A lone tryptophan sits near the start of the target chain, in a helix it shares with phenylalanines and leucines. The target is a helix-turn-helix transcriptional regulator from Priestia, possibly just one domain of it, and the binder was a 90-residue minibinder with four helices.

Target sequence: MDKFFKDNWLERLEARVKDMSITDLLRIQRTVDKLDLTDFFNITGVARSTVCKIENGKRTMSQLVYQTIVSYLEGNFDEKIKIYKANK

Starting binder: SEEKKKEVLKNLFELKDLAEKNNFDEFSKAVQKLLDALDEGDEEKIDKAFDNVLDVAVYNMNQPYKDEEIAREIFRKLLYIIRILFGLAQ

Folding the sequences together gives this model.
Amino acid sequence: MDKFFKDNWLERLEARVKDMSITDLLRIQRTVDKLDLTDFFNITGVARSTVCKIENGKRTMSQLVYQTIVSYLEGNFDEKIKIYKANK
Amino acid sequence: SEEKKKEVLKNLFELKDLAEKNNFDEFSKAVQKLLDALDEGDEEKIDKAFDNVLDVAVYNMNQPYKDEEIAREIFRKLLYIIRILFGLAQ
Repeated sequence: MDKFFKDNWLERLEARVKDMSITDLLRIQRTVDKLDLTDFFNITGVARSTVCKIENGKRTMSQLVYQTIVSYLEGNFDEKIKIYKANK
Repeated sequence: SEEKKKEVLKNLFELKDLAEKNNFDEFSKAVQKLLDALDEGDEEKIDKAFDNVLDVAVYNMNQPYKDEEIAREIFRKLLYIIRILFGLAQ
């Protein structure tokens, strides 16, 4: 326990996370939220085919799509998700 | 930073325990290896152990016979840890 507070492991772990694929995070978060591609489109506006191709590595993200996905991962759609699920 | 270290460690231990309780043994072992690497402080081991946690998480999410609600709870906690590290969860 004391060793954990002395080392630079947090900074190393933060650096590693920032190198990881945003696509992997998107897949994980969407699965946790129980959002299929239609649900995700209805909440965020990102087309189903676009998400499918991005998650499969078949398409690079436009800047607008990238910003939308980052906003989703930041939790900015959490209230919309709650409302969407309540009306579904 | 000290507060962030405490929160990350707390959630990693909770994640390991939750995975063990629910028979996600491969994932629990992956988290334990990450905890061991963090305690040792070896940067290469930390990188590899973290990548392995993600790989095992993605693999388990694709397994149709796992209890989906429990898998969601486990991976929601993993995602919370990742969001802390990304700077997205405040």

All the structures and binding effects here came from computation, not from measurement.

At the start, the binder's first three helices gathered around that tryptophan, the target's W9, and its neighbors F4 and F5. The third helix also met the target's R12 and R16 with acidic side chains, while the fourth lay along its V17, L25, Q29 and V32. A script chose the replacements, applying each round to the best design so far.

Round 1 tried D39E in the binder's second helix, where the aspartate had rested against the target's F4. The replacement left the binder neither more nor less potent in the prediction. The longer glutamate kept F4 and also reached the target's K3, but that extra touch apparently added little, and it was not kept.

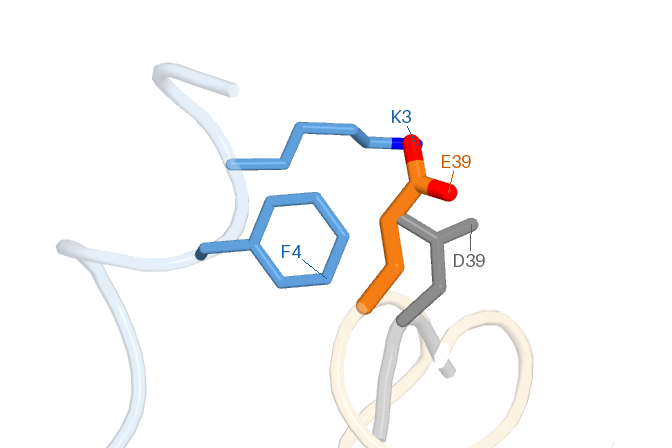
D39E beside the target's K3 and F4, with the old side chain in gray, the new one in orange and target residues in blue. Here and below, any dashes link polar atoms that lie close in one sampled model; some don't hold up in repeat predictions, and the text doesn't count them.

Round 2 combined D39S+L88V, changing that same aspartate and a leucine in the binder's tail that had leaned on the target's E74. The variant was predicted to bind about as strongly as the starting design, which stayed in place. Serine still met F4, while valine only grazed the target's Y66 and V70. Position 39 did not seem to need a charge.

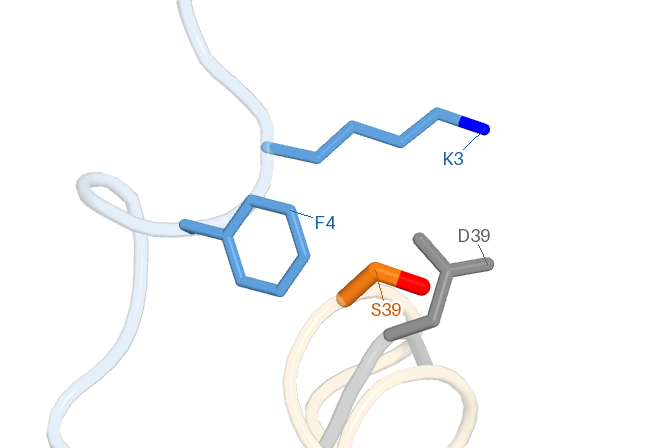
D39S with the target's K3 and F4.

Round 3 brought L85N+F86E to the end of the binder's fourth helix. L85 had sat against the target's L13 and V17, and F86 against its V17 and L25. The variant's predicted binding underperformed the best design so far, and the pair was dropped. No reliable pose emerged. Polar side chains probably fit this greasy patch poorly, since burying them means giving up water, though the two replacements were not tested apart.

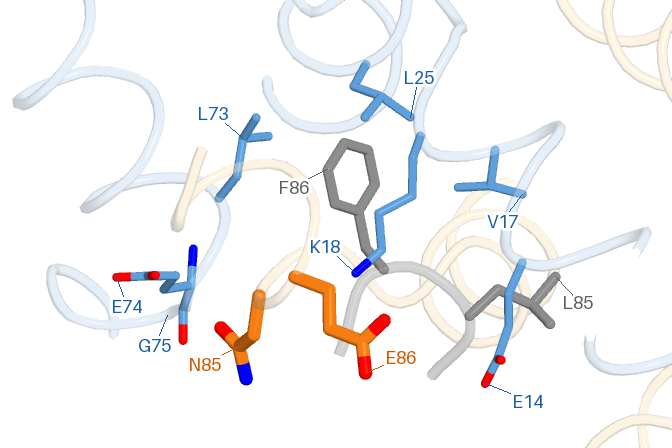
L85N+F86E laid onto the earlier pose, near the target's E14, V17, K18 and L25.

Round 4 shortened an acid in the binder's third helix with E43D. The glutamate had lain against the target's R12. Think of this as a neutral replacement for modelled binding. Aspartate held the same contact, and elsewhere the binder's R72 formed a salt bridge with the target's D33 and left its K34. None of that was enough to displace the starting design.

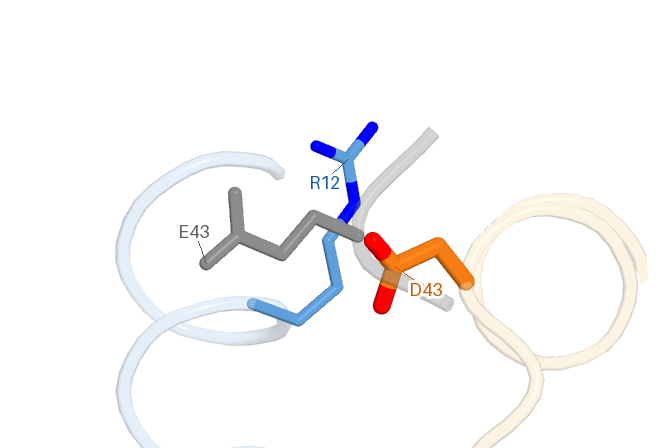
E43D next to the target's R12.

Round 5 made the replacement R83H in the binder's fourth helix, where arginine had only brushed the target's Q29, L73, E74 and G75. Predicted potency stayed about where it was, and so did the best design so far. Histidine settled against L73 and E74, suggesting that closer contact at this edge was worth little.

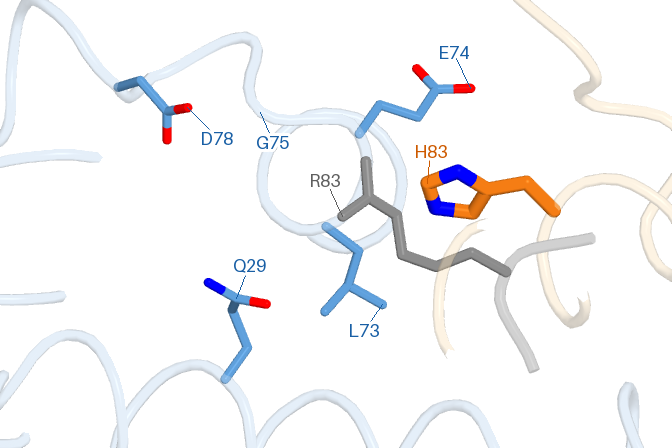
R83H among the target's Q29, L73, E74, G75 and D78.

Round 6 paired E43Q+L79H, at binder positions that had touched the target's R12 and Q29, respectively. Computed binding was about as strong as before, and neither was retained. Glutamine hydrogen-bonded to the backbone of R12, while histidine hydrogen-bonded to Q29 and touched the target's V32. The binder's L38 and I46 lost contact with the target's F4 and W9, so gains and losses may have canceled.

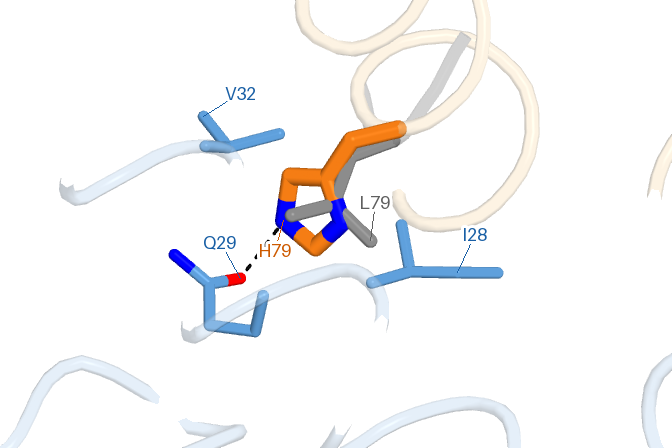
L79H with the target's I28, Q29 and V32.

Round 7 replaced two binder leucines with L9G+L79N. L9, in the first helix, had nestled against the target's F4 and W9, and L79 against its Q29. The variant's predicted binding paralleled the best design so far, which stood. Glycine hardly reached W9, and asparagine made a hydrogen bond to Q29. Losing a leucine beside two aromatic rings might be expected to hurt, and the contacts do not settle why it was tolerated.

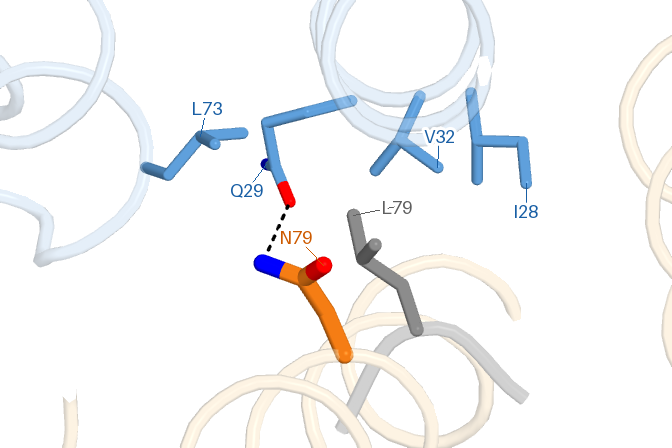
L79N near the target's I28, Q29, V32 and L73.

Round 8 tested L38F+E40D in the binder's second helix. L38 had touched the target's F4 and W9, whereas E40 had no lasting partner. The pair amounted to a neutral change in predicted binding and was set aside. Phenylalanine met the target's F5, W9 and L13, with a backbone hydrogen bond to its K6, which the aspartate just skimmed. The binder's L9 and D39 both lost F4, so the contacts seem to have been rearranged more than improved.

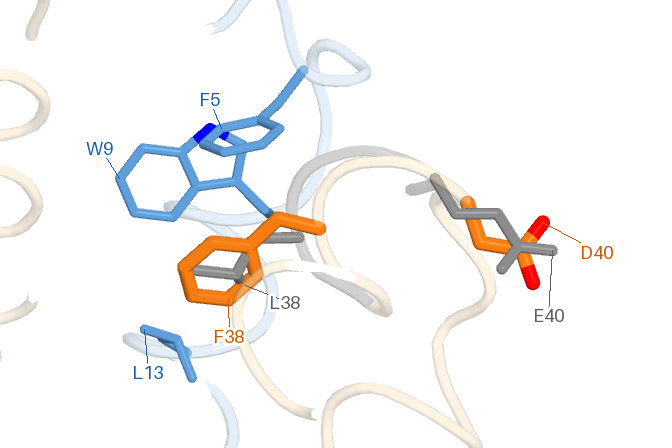
L38F+E40D by the target's F5, W9 and L13, with the old binder laid onto the new pose.

Round 9 introduced K5R+L38W. The binder's K5 had hydrogen-bonded to the backbone of the target's F5 and D7 while lying across F5, W9 and L10, and its L38 had met F4 and W9. Together the replacements rendered the binder less potent in the prediction, and they were discarded. The model found no dependable pose. Two bulkier side chains may have crowded the space around W9, but either could have been responsible.

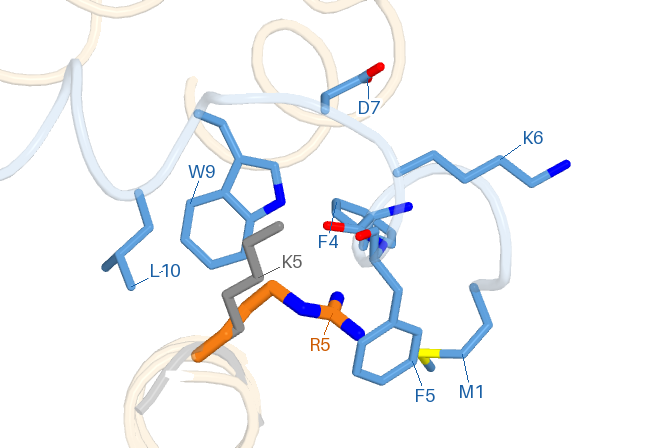
K5R laid onto the earlier pose, with target residues including F4, F5, D7, W9 and L10.

Round 10 turned to D51L in the binder's third helix, replacing an aspartate that had formed a salt bridge with the target's R16. The variant was expected to bind roughly as strongly as the best design so far and was not adopted. Its pose was uncertain, which limits interpretation. Leucine cannot make a salt bridge, so this one may have been dispensable.

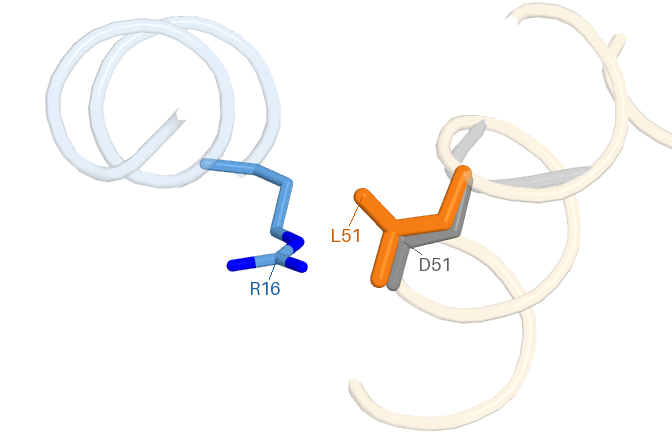
D51L laid onto the earlier pose beside the target's R16.

Round 11 joined D51S+R72E. The binder's D51 had paired with the target's R16, while R72, in the fourth helix, had hydrogen-bonded to the backbone of the target's V32 and sat near its like-charged K34 and K85. Predicted binding again ran level with the starting design, which remained the best. Reversing the charge might have eased repulsion from those lysines, but without a trustworthy pose that was only a guess.

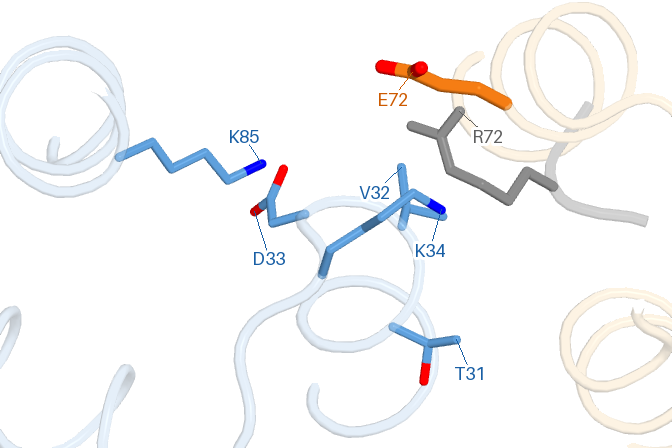
R72E with the target's T31, V32, D33, K34 and K85.

Round 12 tried L9V+M61D. The binder's L9 had contacted the target's F4 and W9, and M61, in the third helix, had no consistent contact. This was a downgrade to predicted binding, with no convincing pose, and it went no further. Glycine had been tolerated at position 9, so suspicion leaned toward M61D. The methionine had reached the target's V32 in several variants, and a charge might sit badly there, though no round isolated it.

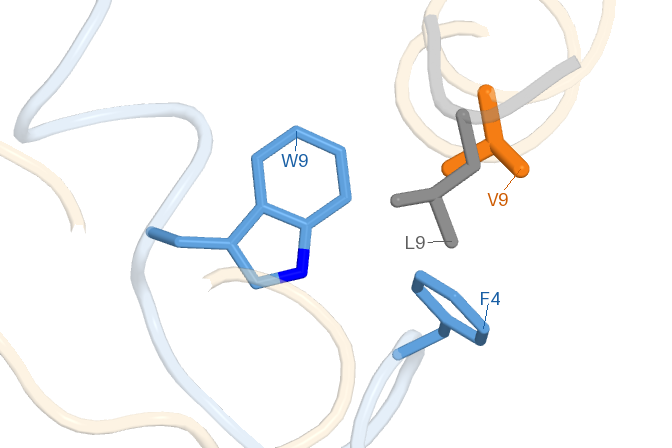
L9V beside the target's F4 and W9.

Round 13 combined E2V+R83N. The binder's E2 had only grazed the target's F5, and R83 had been similarly loose around its Q29, L73, E74 and G75. Modelled potency was little changed, and the pair was left behind. Valine rested on F5 and asparagine hydrogen-bonded to the backbone of L73, but these peripheral contacts seemed to count for little.

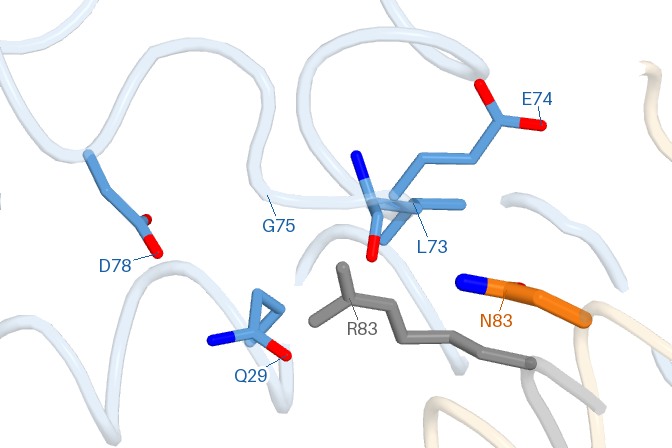
R83N near the target's Q29, L73, E74, G75 and D78.

Round 14 made the replacement F75I in the binder's fourth helix, where phenylalanine had pressed against the target's V32. The variant was predicted to bind far more strongly and became the best design so far. Isoleucine kept the V32 contact. The binder's R72 left the target's K34 and formed salt bridges with its D33 and D78, while the binder's R83 reached the target's L25. A compact, branched side chain probably let the whole helix seat better. The D33 bridge alone was an unlikely explanation, having appeared in round 4 without benefit.

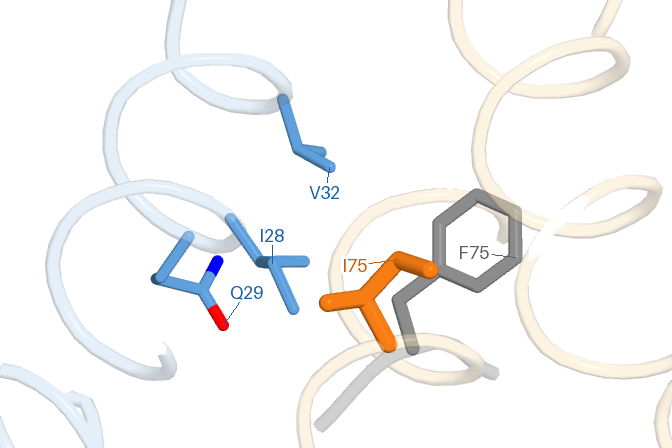
F75I with the target's I28, Q29 and V32, the old binder laid onto the new pose.

Round 15 tested I75H on that new design, replacing the isoleucine that lay against the target's V32. Its computed binding fell short of the best design so far, so isoleucine stayed. Histidine sat against the target's I28 and Q29 instead, and the binder's L79, R83 and F86 lost the target's I28, L25 and M20, respectively. With both rings faring worse than isoleucine, this spot appeared to prefer an aliphatic shape.

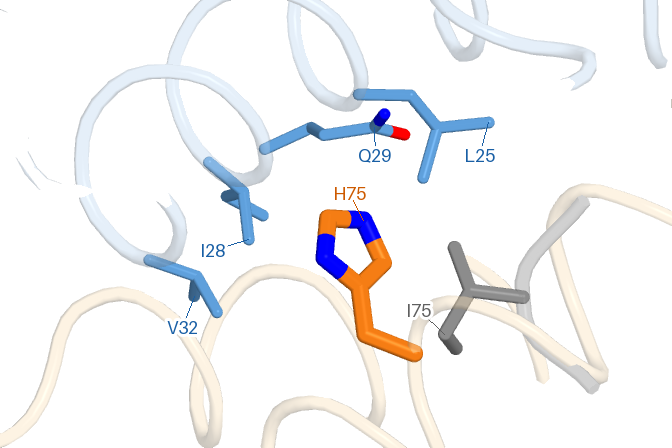
I75H among the target's L25, I28, Q29 and V32.

Round 16 added L38I+F86L to the design carrying F75I. There the binder's L38 had touched the target's F4, W9 and L13, and F86 its V17, M20, S21 and L25. The pair was a large upgrade to predicted binding and was kept. Isoleucine held F4 and W9, while leucine lay against the target's V17, K18 and M20. The binder's I82 also gained V17, and its E43 hydrogen-bonded to the target's N8. Both positions stayed hydrophobic and plausibly fitted more snugly, but the credit could not be divided between them.

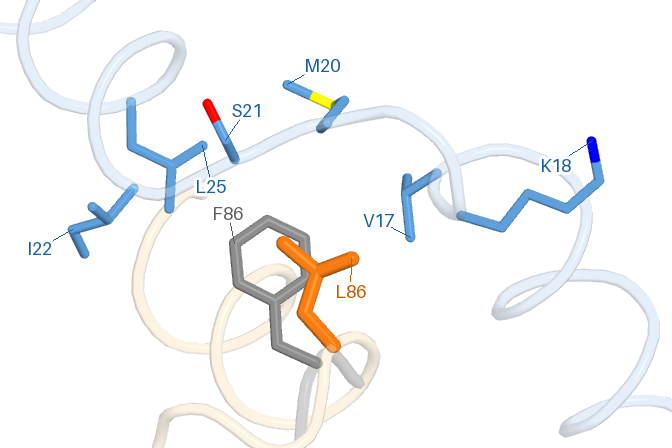
F86L with the target's V17, K18, M20, S21, I22 and L25.

The best design overall therefore carried L38I+F75I+F86L. It was predicted to bind far better than the start, with a confidently modelled interface.

Final binder: SEEKKKEVLKNLFELKDLAEKNNFDEFSKAVQKLLDAIDEGDEEKIDKAFDNVLDVAVYNMNQPYKDEEIAREIIRKLLYIIRILLGLAQ

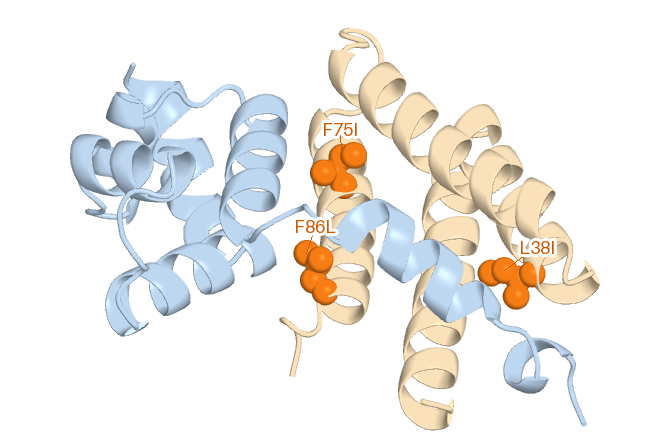
The whole final complex, with the target in pale blue, the binder in pale orange and the side chains that differ from the start as orange spheres.

For this target, the predictions favor well-fitted hydrophobic side chains over sheer bulk. The clearest preference is for isoleucine at binder position 75, against the target's V32, over phenylalanine or histidine. They also favor the pairing of I38, on the target's F4 and W9, with L86, on its V17 and M20. In the final model, the binder's K5, V8, L9 and I46 help enclose W9, while F50, L79, I82 and L85 cover the surface formed by the target's L13, V17, L25 and I28.

Around that core, binder acids at 43, 47 and 51 face the target's R12 and R16, and binder arginines at 72 and 76 face its acidic patch at D33 and D78. Positions 43 and 51 tolerated neutral side chains, however, and extra contacts at 2, 39 and 83 brought no clear predicted gain. Besides rings at 75, the predictions argue against polar residues at 85 and 86 together, the bulky K5R+L38W pair and L9V+M61D.